# Fitting a minibinder to a DUF2004 protein

The starting design is a 94-residue minibinder that lays its β-strands against a largely helical face of the target, a DUF2004 domain-containing protein from Acaryochloris.

Target sequence: MFEIPYFGKIDNQNLPDYLETEIQFDKKSVELDLNFEALSLGEVELHQIKVFLGLLPQNIRLAQKYLNHLAKDNELVVEYFECHQDLIEDYGLRLELGTLILTRVGIYPSNECYSVFDFTFPNDLSDRFLSVVLNHDSCLIDITHES

Starting binder sequence: MKKLMIILENGGEYSILTMSLPEVDEDGNVTIYTNTHKVPKLSKEERKEFMEEKLEEFLDEYGLDLEDFEFFEFDDDDDDDLFLVNIDTEEDDN

Computed backbone of the complex, before any changes:
Amino acid sequence: MFEIPYFGKIDNQNLPDYLETEIQFDKKSVELDLNFEALSLGEVELHQIKVFLGLLPQNIRLAQKYLNHLAKDNELVVEYFECHQDLIEDYGLRLELGTLILTRVGIYPSNECYSVFDFTFPNDLSDRFLSVVLNHDSCLIDITHES
Amino acid sequence: MKKLMIILENGGEYSILTMSLPEVDEDGNVTIYTNTHKVPKLSKEERKEFMEEKLEEFLDEYGLDLEDFEFFEFDDDDDDDLFLVNIDTEEDDN
């Protein structure tokens, strides 16, 4: 039996494929999922999960900073906002990275792409994400446009 | 495995340095030790020295040396907030 932040006690003899819950961050609901993908987890992997989740608020702030560090003329940023030009006209939204909110954190303990932080427009106005990918040490792996 | 997370957040008159050291005990409980410092406006070199001094003081409280950690992305000369994420060296703690 393992105690995991946000998820409570987990039976290490019968790990599910994934766990999911909802957390509050900055008074907004964020989906949090932990994806075991039929892995057998040793003490090292469990340690990494506990540490990463124990620092989740810090990891979220770090993901936000990595995203906001992108230059405005970055191809990813330009492409993402070009897909959303209607939002200015229809809803008066500003097309800038500071408008995006975190909606999901996904954790993949078996993966070099350990964690994924999905950012998008508020109020479900878009099904496209800018996703910040961190490794288990919270180092930036990639930022991607997902749909 | 030992991990140290360091975040420097720029403010108007100061930056805020936050150092977080997670520890997992023998029972699997996680404790996050955190220390926060106001960092006055300093030259880039003075700020690095200030941060290293505070890191050494923080680590000394827990019997650790700064030399046991690898640093990534410490030096940045643009206007953005500086993020410093340190990766613990893998040690067998036997």

On the binder's first strand, Lys3 reaches the target's His136–Ser138 loop, while Met5 and Ile7 rest on target Gln58. On the second and third strands, Pro22, Val24, Val30 and Ile32 cover the target's helical stretch from His47 to Leu55, and the Gly28 backbone hydrogen-bonds to target Lys50.

All structures and effects here come from comparing computed predictions, not from measurements. Each candidate is built from the running best and judged against it.

## 1. Binder position 72

Problem: What does valine in place of Phe72, on the fourth strand, do?

Solution: Predicted affinity increases, and Val72 is carried forward. The phenylalanine has no lasting contact with the target, whereas valine grazes target Cys139. Binder Met5 and Ile7 also gain contact with target Leu62, so removing the bulky ring may let the sheet settle more snugly.

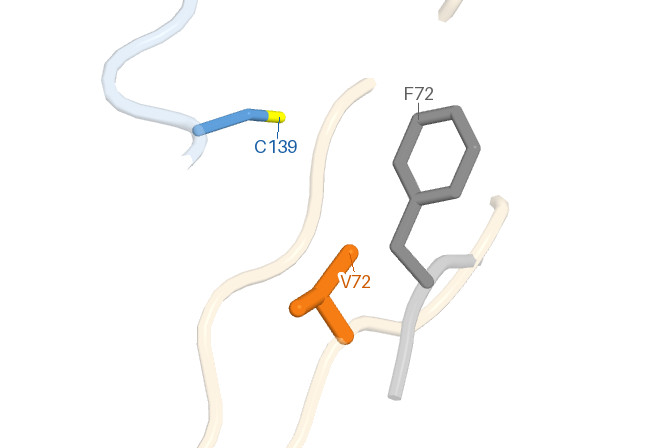
Valine (orange, the new side chain) in place of Phe72 (gray, the old), with the target's Cys139 in blue. Only one of the repeated predictions is pictured each time, with dashes for its possible hydrogen bonds; a bond that most other predictions lack is treated as absent in the text.

## 2. Binder position 18

Problem: How does aspartate in place of Thr18, on the second strand, fare?

Solution: It underperforms badly in silico and is dropped. Threonine brushes target Arg61, so an acid might seem a natural partner, yet the candidate has no reliable bound arrangement. That light contact does not explain so large a loss.

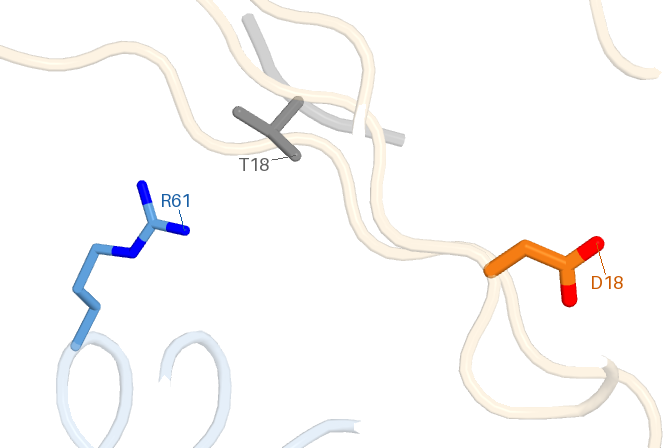
Aspartate in place of Thr18, overlaid on the earlier pose, with target Arg61.

## 3. Binder position 20

Problem: What follows from glutamine in place of Ser20, on the same strand?

Solution: Predicted affinity decreases sharply, so serine stays. Its hydroxyl hydrogen-bonds to target Gln58, and with glutamine the binder cannot be placed with confidence. Glutamine can form hydrogen bonds too, but is probably too long for this spot.

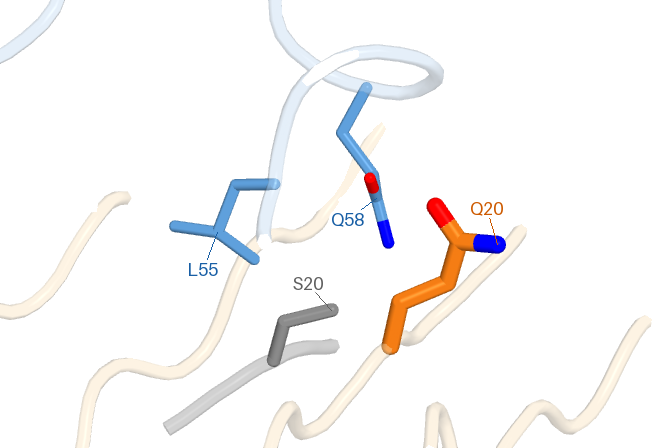
Glutamine in place of Ser20, with target Leu55 and Gln58.

## 4. Binder positions 42, 71 and 83

Problem: What happens with methionine in place of loop residue Leu42, and glutamate in place of both Phe71 and Phe83, on the fourth and fifth strands?

Solution: The predicted effect is strongly negative, and none is kept. No convincing complex forms, although none of the original residues steadily touches the target here. Charges replacing aromatic rings might destabilize the binder's own fold, but the substitutions cannot be judged separately.

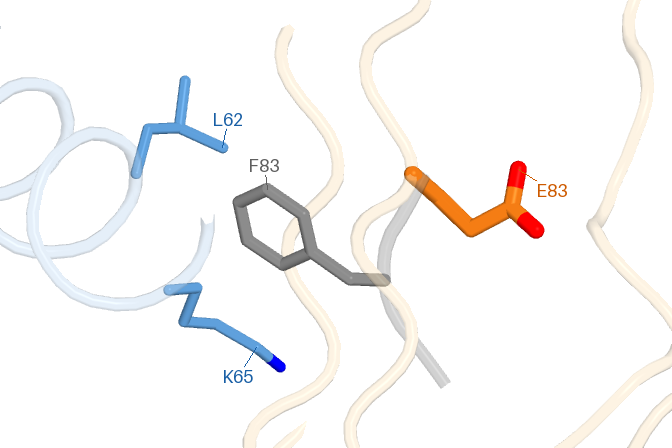
Glutamate in place of Phe83, with target Leu62 and Lys65.

## 5. Binder position 75

Problem: What is the effect of phenylalanine in place of Asp75, on the fourth strand?

Solution: Predicted affinity is essentially unchanged, and the running best stands. Unlike aspartate, the ring lies against target Lys65, Tyr66 and His69, but binder Ile7 loses target Leu62. Gain and loss may cancel.

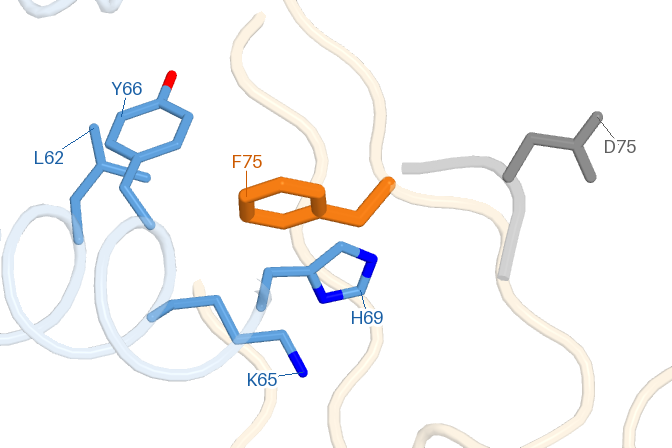
Phenylalanine in place of Asp75, with the old binder overlaid on the new pose beside target Leu62, Lys65, Tyr66 and His69.

## 6. Binder positions 7 and 28

Problem: How does a candidate do with serine in place of Ile7 and threonine in place of Gly28, on the first and third strands?

Solution: The modelled interface deteriorates severely, and both are discarded. In the running best, Ile7 touches target Gln58, Leu62 and Lys65, and the Gly28 backbone bonds to target Lys50. The candidate has no dependable pose. Serine removes nonpolar surface, while threonine restricts a flexible backbone, and either could be responsible.

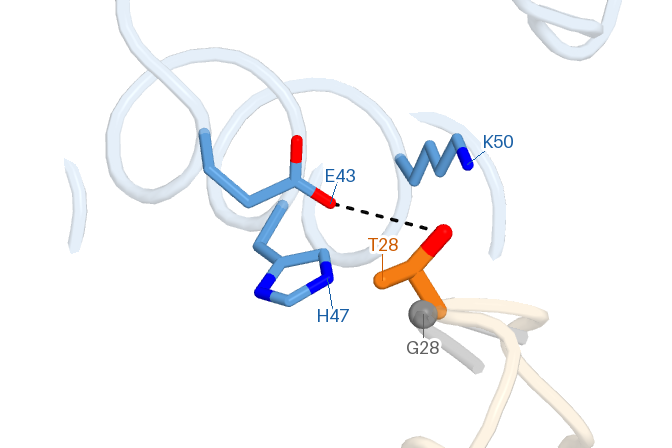
Threonine in place of Gly28, with target Glu43, His47 and Lys50.

## 7. Binder positions 9 and 76

Problem: What about tyrosine in place of Glu9 and serine in place of Asp76, on the first and fourth strands?

Solution: The pair is predicted to weaken binding greatly and is rejected. Glu9 forms a salt bridge with target Arg61 and touches target Lys65, while Asp76 meets target His69. Without these acids the binder's placement becomes uncertain, plausibly because this basic patch favors negative partners.

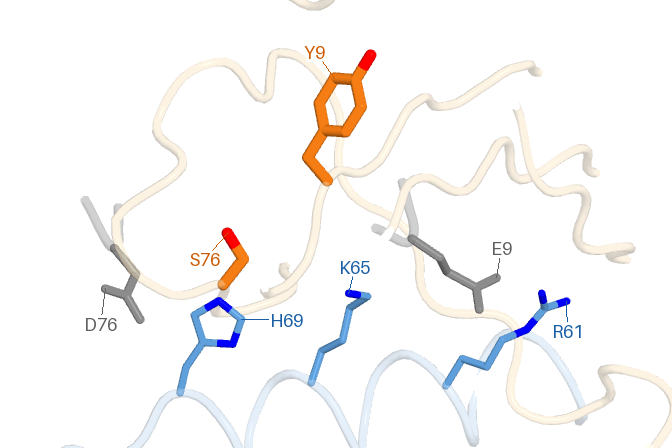
Tyrosine in place of Glu9 and serine in place of Asp76, overlaid on the earlier pose, with target Arg61, Lys65 and His69.

## 8. Binder positions 22, 32 and 75

Problem: What comes of alanine in place of Pro22, valine in place of Ile32 and phenylalanine in place of Asp75, on the second, third and fourth strands?

Solution: The modelled interface improves greatly, and all three enter the running best. Proline touches only target Val51 at this stage, while alanine also meets Leu55. Binder position 32 moves from target Leu55 to Gly54. Binder Met1 now lies on target His47, Gln48 and Val51, although binder Ile7 loses target Leu62.

Smaller side chains may let the sheet approach the helix, and alanine restores a backbone NH that proline lacks. Phe75 makes no stable contact and is neutral alone, which points toward the other two substitutions without isolating either.

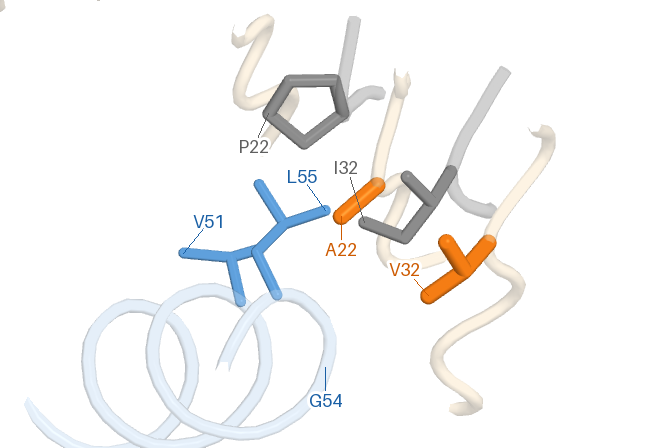
Alanine in place of Pro22 and valine in place of Ile32, with target Val51, Gly54 and Leu55.

## 9. Binder position 3

Problem: How does histidine in place of Lys3, on the first strand, compare?

Solution: Predicted affinity decreases steeply, and lysine remains. Both residues touch target Val51, Leu55 and Asp137, but histidine loses the salt bridge to Asp137 and the hydrogen bond to its backbone. Being shorter and mostly uncharged, it probably cannot supply them. The salt bridge from binder Asp76 to target Lys65 also disappears.

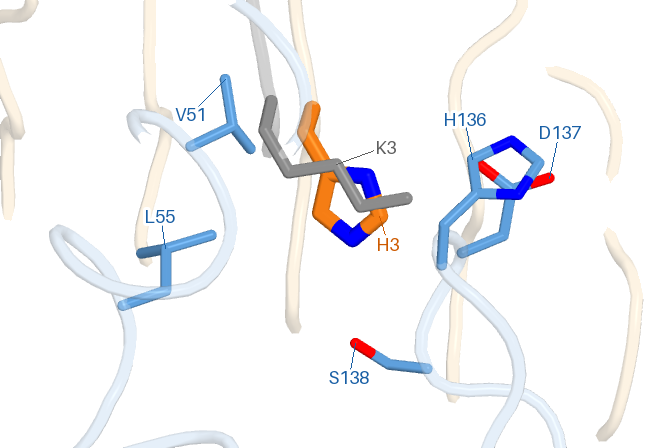
Histidine in place of Lys3, with target Val51, Leu55 and His136–Ser138.

## 10. Binder positions 5, 9 and 83

Problem: What results from tyrosine in place of Met5 and methionine in place of Glu9, on the first strand, plus alanine in place of Phe83, on the fifth?

Solution: The candidate underperforms heavily in silico and is set aside. Tyrosine keeps target Gln58 but trades Leu62 for Leu55. Met9 gives up the salt bridge to target Arg61 and only skims Lys65. Ala83 loses the contacts that the ring by now makes with target Arg61, Leu62 and Lys65. The binder also shifts, so the damage may have several sources.

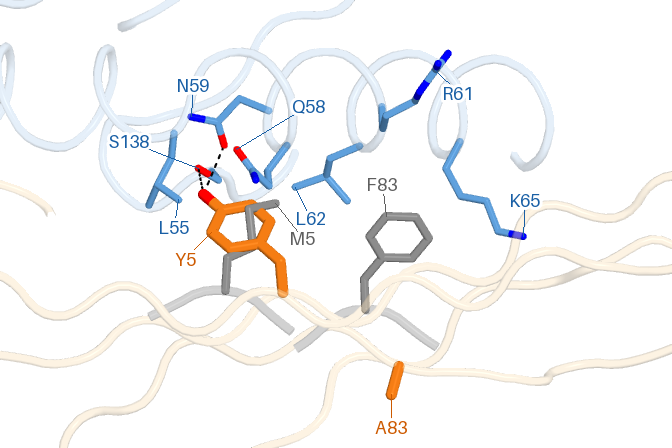
Tyrosine in place of Met5 and alanine in place of Phe83, with target Leu55, Gln58, Arg61, Leu62 and Lys65.

## 11. Binder positions 3, 7 and 88

Problem: What do tyrosine in place of Lys3 and proline in place of Ile7, on the first strand, do alongside arginine in place of loop residue Asp88?

Solution: Their predicted effect is very negative, and none is adopted. Arg88 turns a like-charge pairing with target Asp137 into a salt bridge, but Tyr3 loses lysine's bridge to that residue while keeping the backbone bond. Pro7 touches target Lys65 instead of Gln58 and Arg61, and may distort the strand. The binder moves, and its Met1 leaves the helix. One attractive charge pair does not rescue the combination.

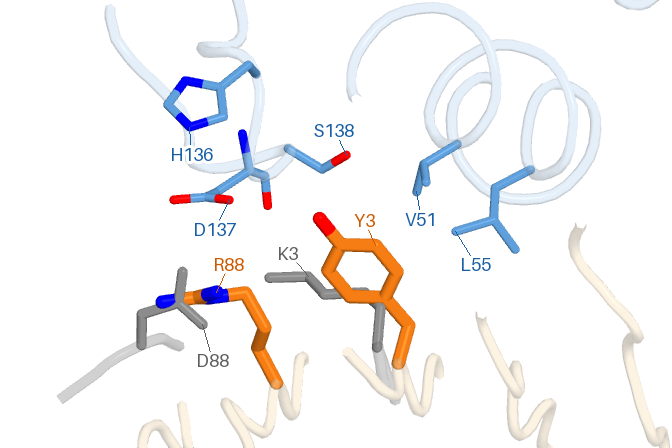
Tyrosine in place of Lys3 and arginine in place of Asp88, with the old binder overlaid on the new pose beside target Val51, Leu55 and Asp137.

## 12. Binder positions 7 and 30

Problem: What happens with leucine in place of both Ile7 and Val30, on the first and third strands?

Solution: This candidate outperforms the running best in silico and replaces it. Leu7 keeps isoleucine's contacts with target Gln58 and Arg61. Leu30 retains target Pro5 and Lys50 and also reaches Val51. That added nonpolar contact may outweigh a lost hydrogen bond from binder Asp88 to target His136, though neither leucine is tested alone.

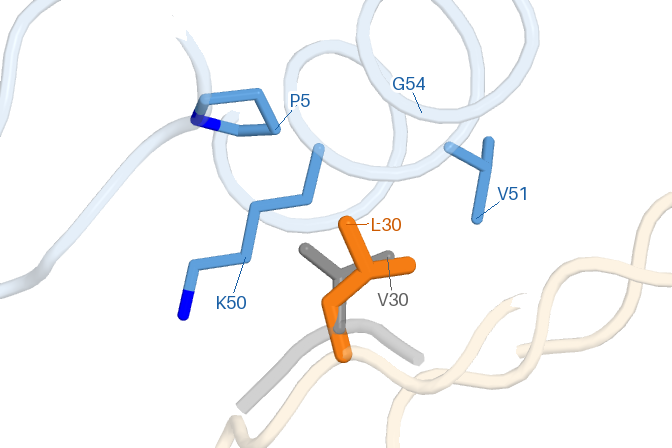
Leucine in place of Val30, with target Pro5, Lys50, Val51 and Gly54.

## 13. Binder positions 5, 22 and 89

Problem: How do phenylalanine in place of Met5 and isoleucine in place of Ala22, on the first two strands, fare with valine in place of loop residue Thr89?

Solution: They are predicted to weaken binding substantially and are dropped. Flexible methionine spans target Leu55, Gln58, Asn59 and Leu62, whereas the rigid ring keeps only Gln58 and Leu62. Ile22 adds target Gly54, and binder position 89 makes no persistent contact either way. The binder shifts, separating its Lys3 from target Leu55 and its Leu7 from target Gln58, which suggests crowding.

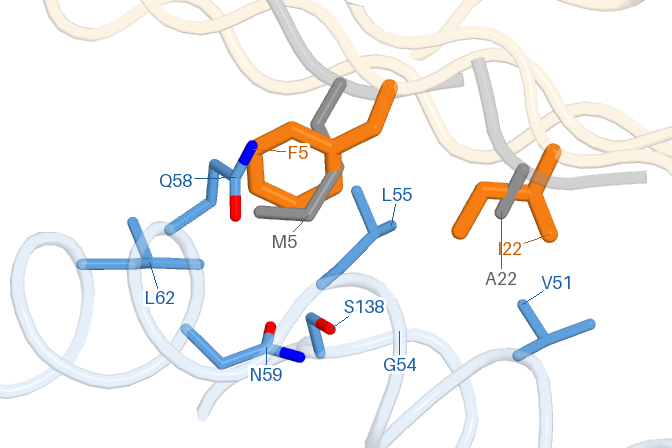
Phenylalanine in place of Met5 and isoleucine in place of Ala22, with target Val51, Gly54, Leu55, Gln58 and Leu62.

## 14. Binder position 84

Problem: What does isoleucine in place of Leu84, on the fifth strand, do?

Solution: The modelled interface deteriorates, so leucine stays. Isoleucine gains a contact with target Leu62, and the binder repositions so that its Phe75 meets target Leu62, Lys65 and Tyr66. However, binder Ala22 and Leu30 lose target Val51, and binder Phe74 loses target Lys65. The old contacts appear to be worth more than the new.

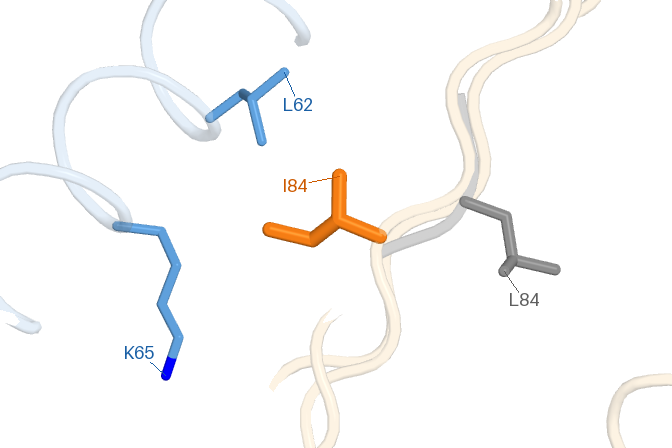
Isoleucine in place of Leu84, with target Leu62 and Lys65.

## 15. Binder positions 1 and 83

Problem: What follows from glutamine in place of Met1 and leucine in place of Phe83, on the first and fifth strands?

Solution: Predicted affinity decreases, and neither is retained. Methionine rests on target His47, Gln48 and Val51, whereas polar glutamine merely brushes these and Val44. Leu83 keeps target Leu62 but loses Lys65. Binder Ala22 and Leu30 again part from target Val51. Reduced nonpolar packing at either substituted site could account for the result.

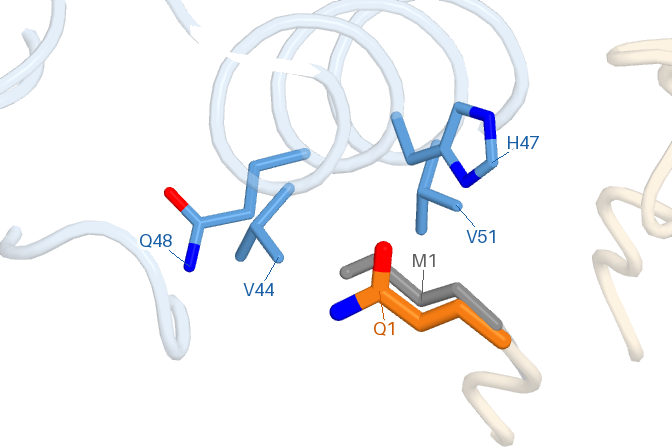
Glutamine in place of Met1, with target Val44, His47, Gln48 and Val51.

## 16. Binder positions 3 and 22

Problem: What is the effect of arginine in place of Lys3 and valine in place of Ala22, on the first two strands?

Solution: The candidate underperforms by a wide margin in silico and is discarded. Arginine preserves the salt bridge to target Asp137, but its backbone hydrogen bond goes to target His136 instead. Valine touches target Val51 and Leu55 just as alanine does. Elsewhere, binder Leu30 loses target Val51, and binder Phe74 and Asp76 lose packing against target Lys65. Extra bulk at either position may disturb the fit.

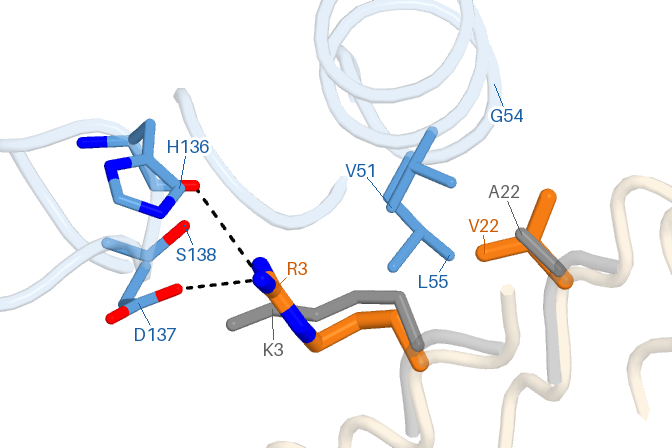
Arginine in place of Lys3 and valine in place of Ala22, with target Val51, Leu55, His136 and Asp137.

## 17. Binder positions 24 and 28

Problem: What about alanine in place of both Val24 and Gly28, on the second and third strands?

Solution: The predicted effect is large and negative, leaving the running best unchanged. Valine sits against target His47 and Lys50, while Ala24 only grazes target His47 and Val51. Ala28 keeps the backbone bond to target Lys50 and adds contact with target Phe2. Binder Lys3 loses its packing and backbone bond with target Asp137, so the disturbance seems to spread, whichever substitution starts it.

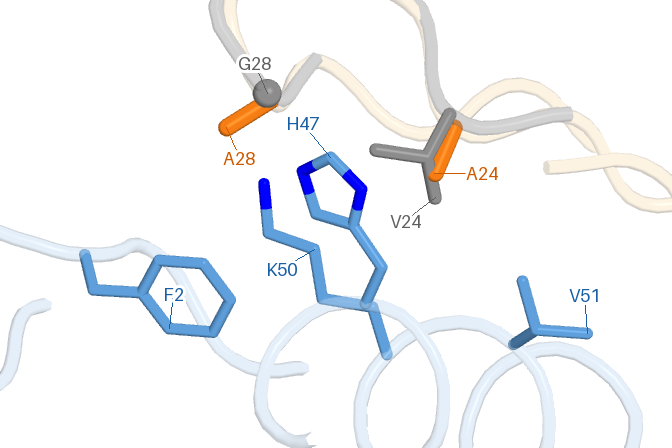
Alanine in place of Val24 and Gly28, with target Phe2, His47, Lys50 and Val51.

## The resulting design

Candidate 12 is the overall best. It carries Leu7, Ala22, Leu30, Val32, Val72 and Phe75, far outperforms the starting design in silico, and has a confidently predicted interface.

Final binder sequence: MKKLMILLENGGEYSILTMSLAEVDEDGNLTVYTNTHKVPKLSKEERKEFMEEKLEEFLDEYGLDLEDFEFVEFFDDDDDDLFLVNIDTEEDDN

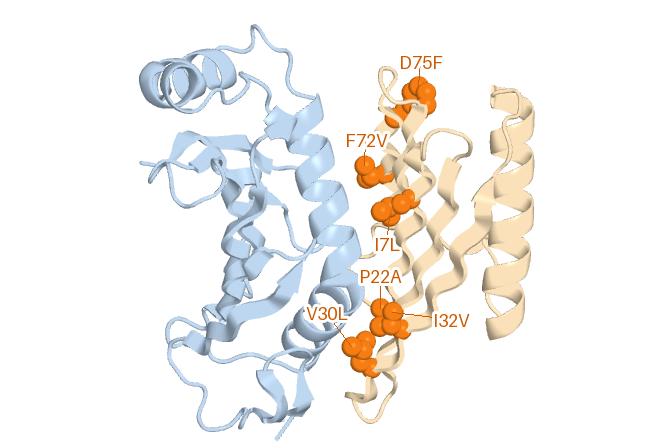
The whole final complex, with the target pale blue, the binder pale orange and side chains that differ from the start as orange spheres.

## What this target wants from a binder

The predictions favor a close, largely nonpolar fit around target Val51, Gly54 and Leu55. The best combination has small binder residues at Ala22 and Val32, surrounded by Met1, Val24 and Leu30, with Gly28 offering its backbone to target Lys50. Farther along, flexible Met5 and aliphatic Leu7 cover the target's Gln58–Leu62 stretch, and short, polar Ser20 bonds to target Gln58. The binder's Phe74 and Phe83 rings lie against target Lys65, while valine is preferred to phenylalanine at binder position 72.

They also favor complementary charges around that patch. Of the residues tried at binder position 3, only lysine engages both the side chain and the backbone of target Asp137. Binder Glu9 pairs with target Arg61, and binder Asp76, Asp79 and Asp81 with target Lys65.

Single substitutions argue against histidine at binder position 3, aspartate at 18, glutamine at 20 and isoleucine at 84. Combined substitutions warn, less firmly, against rings at 5, serine or proline at 7, larger residues at 22, and giving up Glu9 or Phe83. In these models, new contacts do not pay when they cost the hold on target Val51 or Asp137.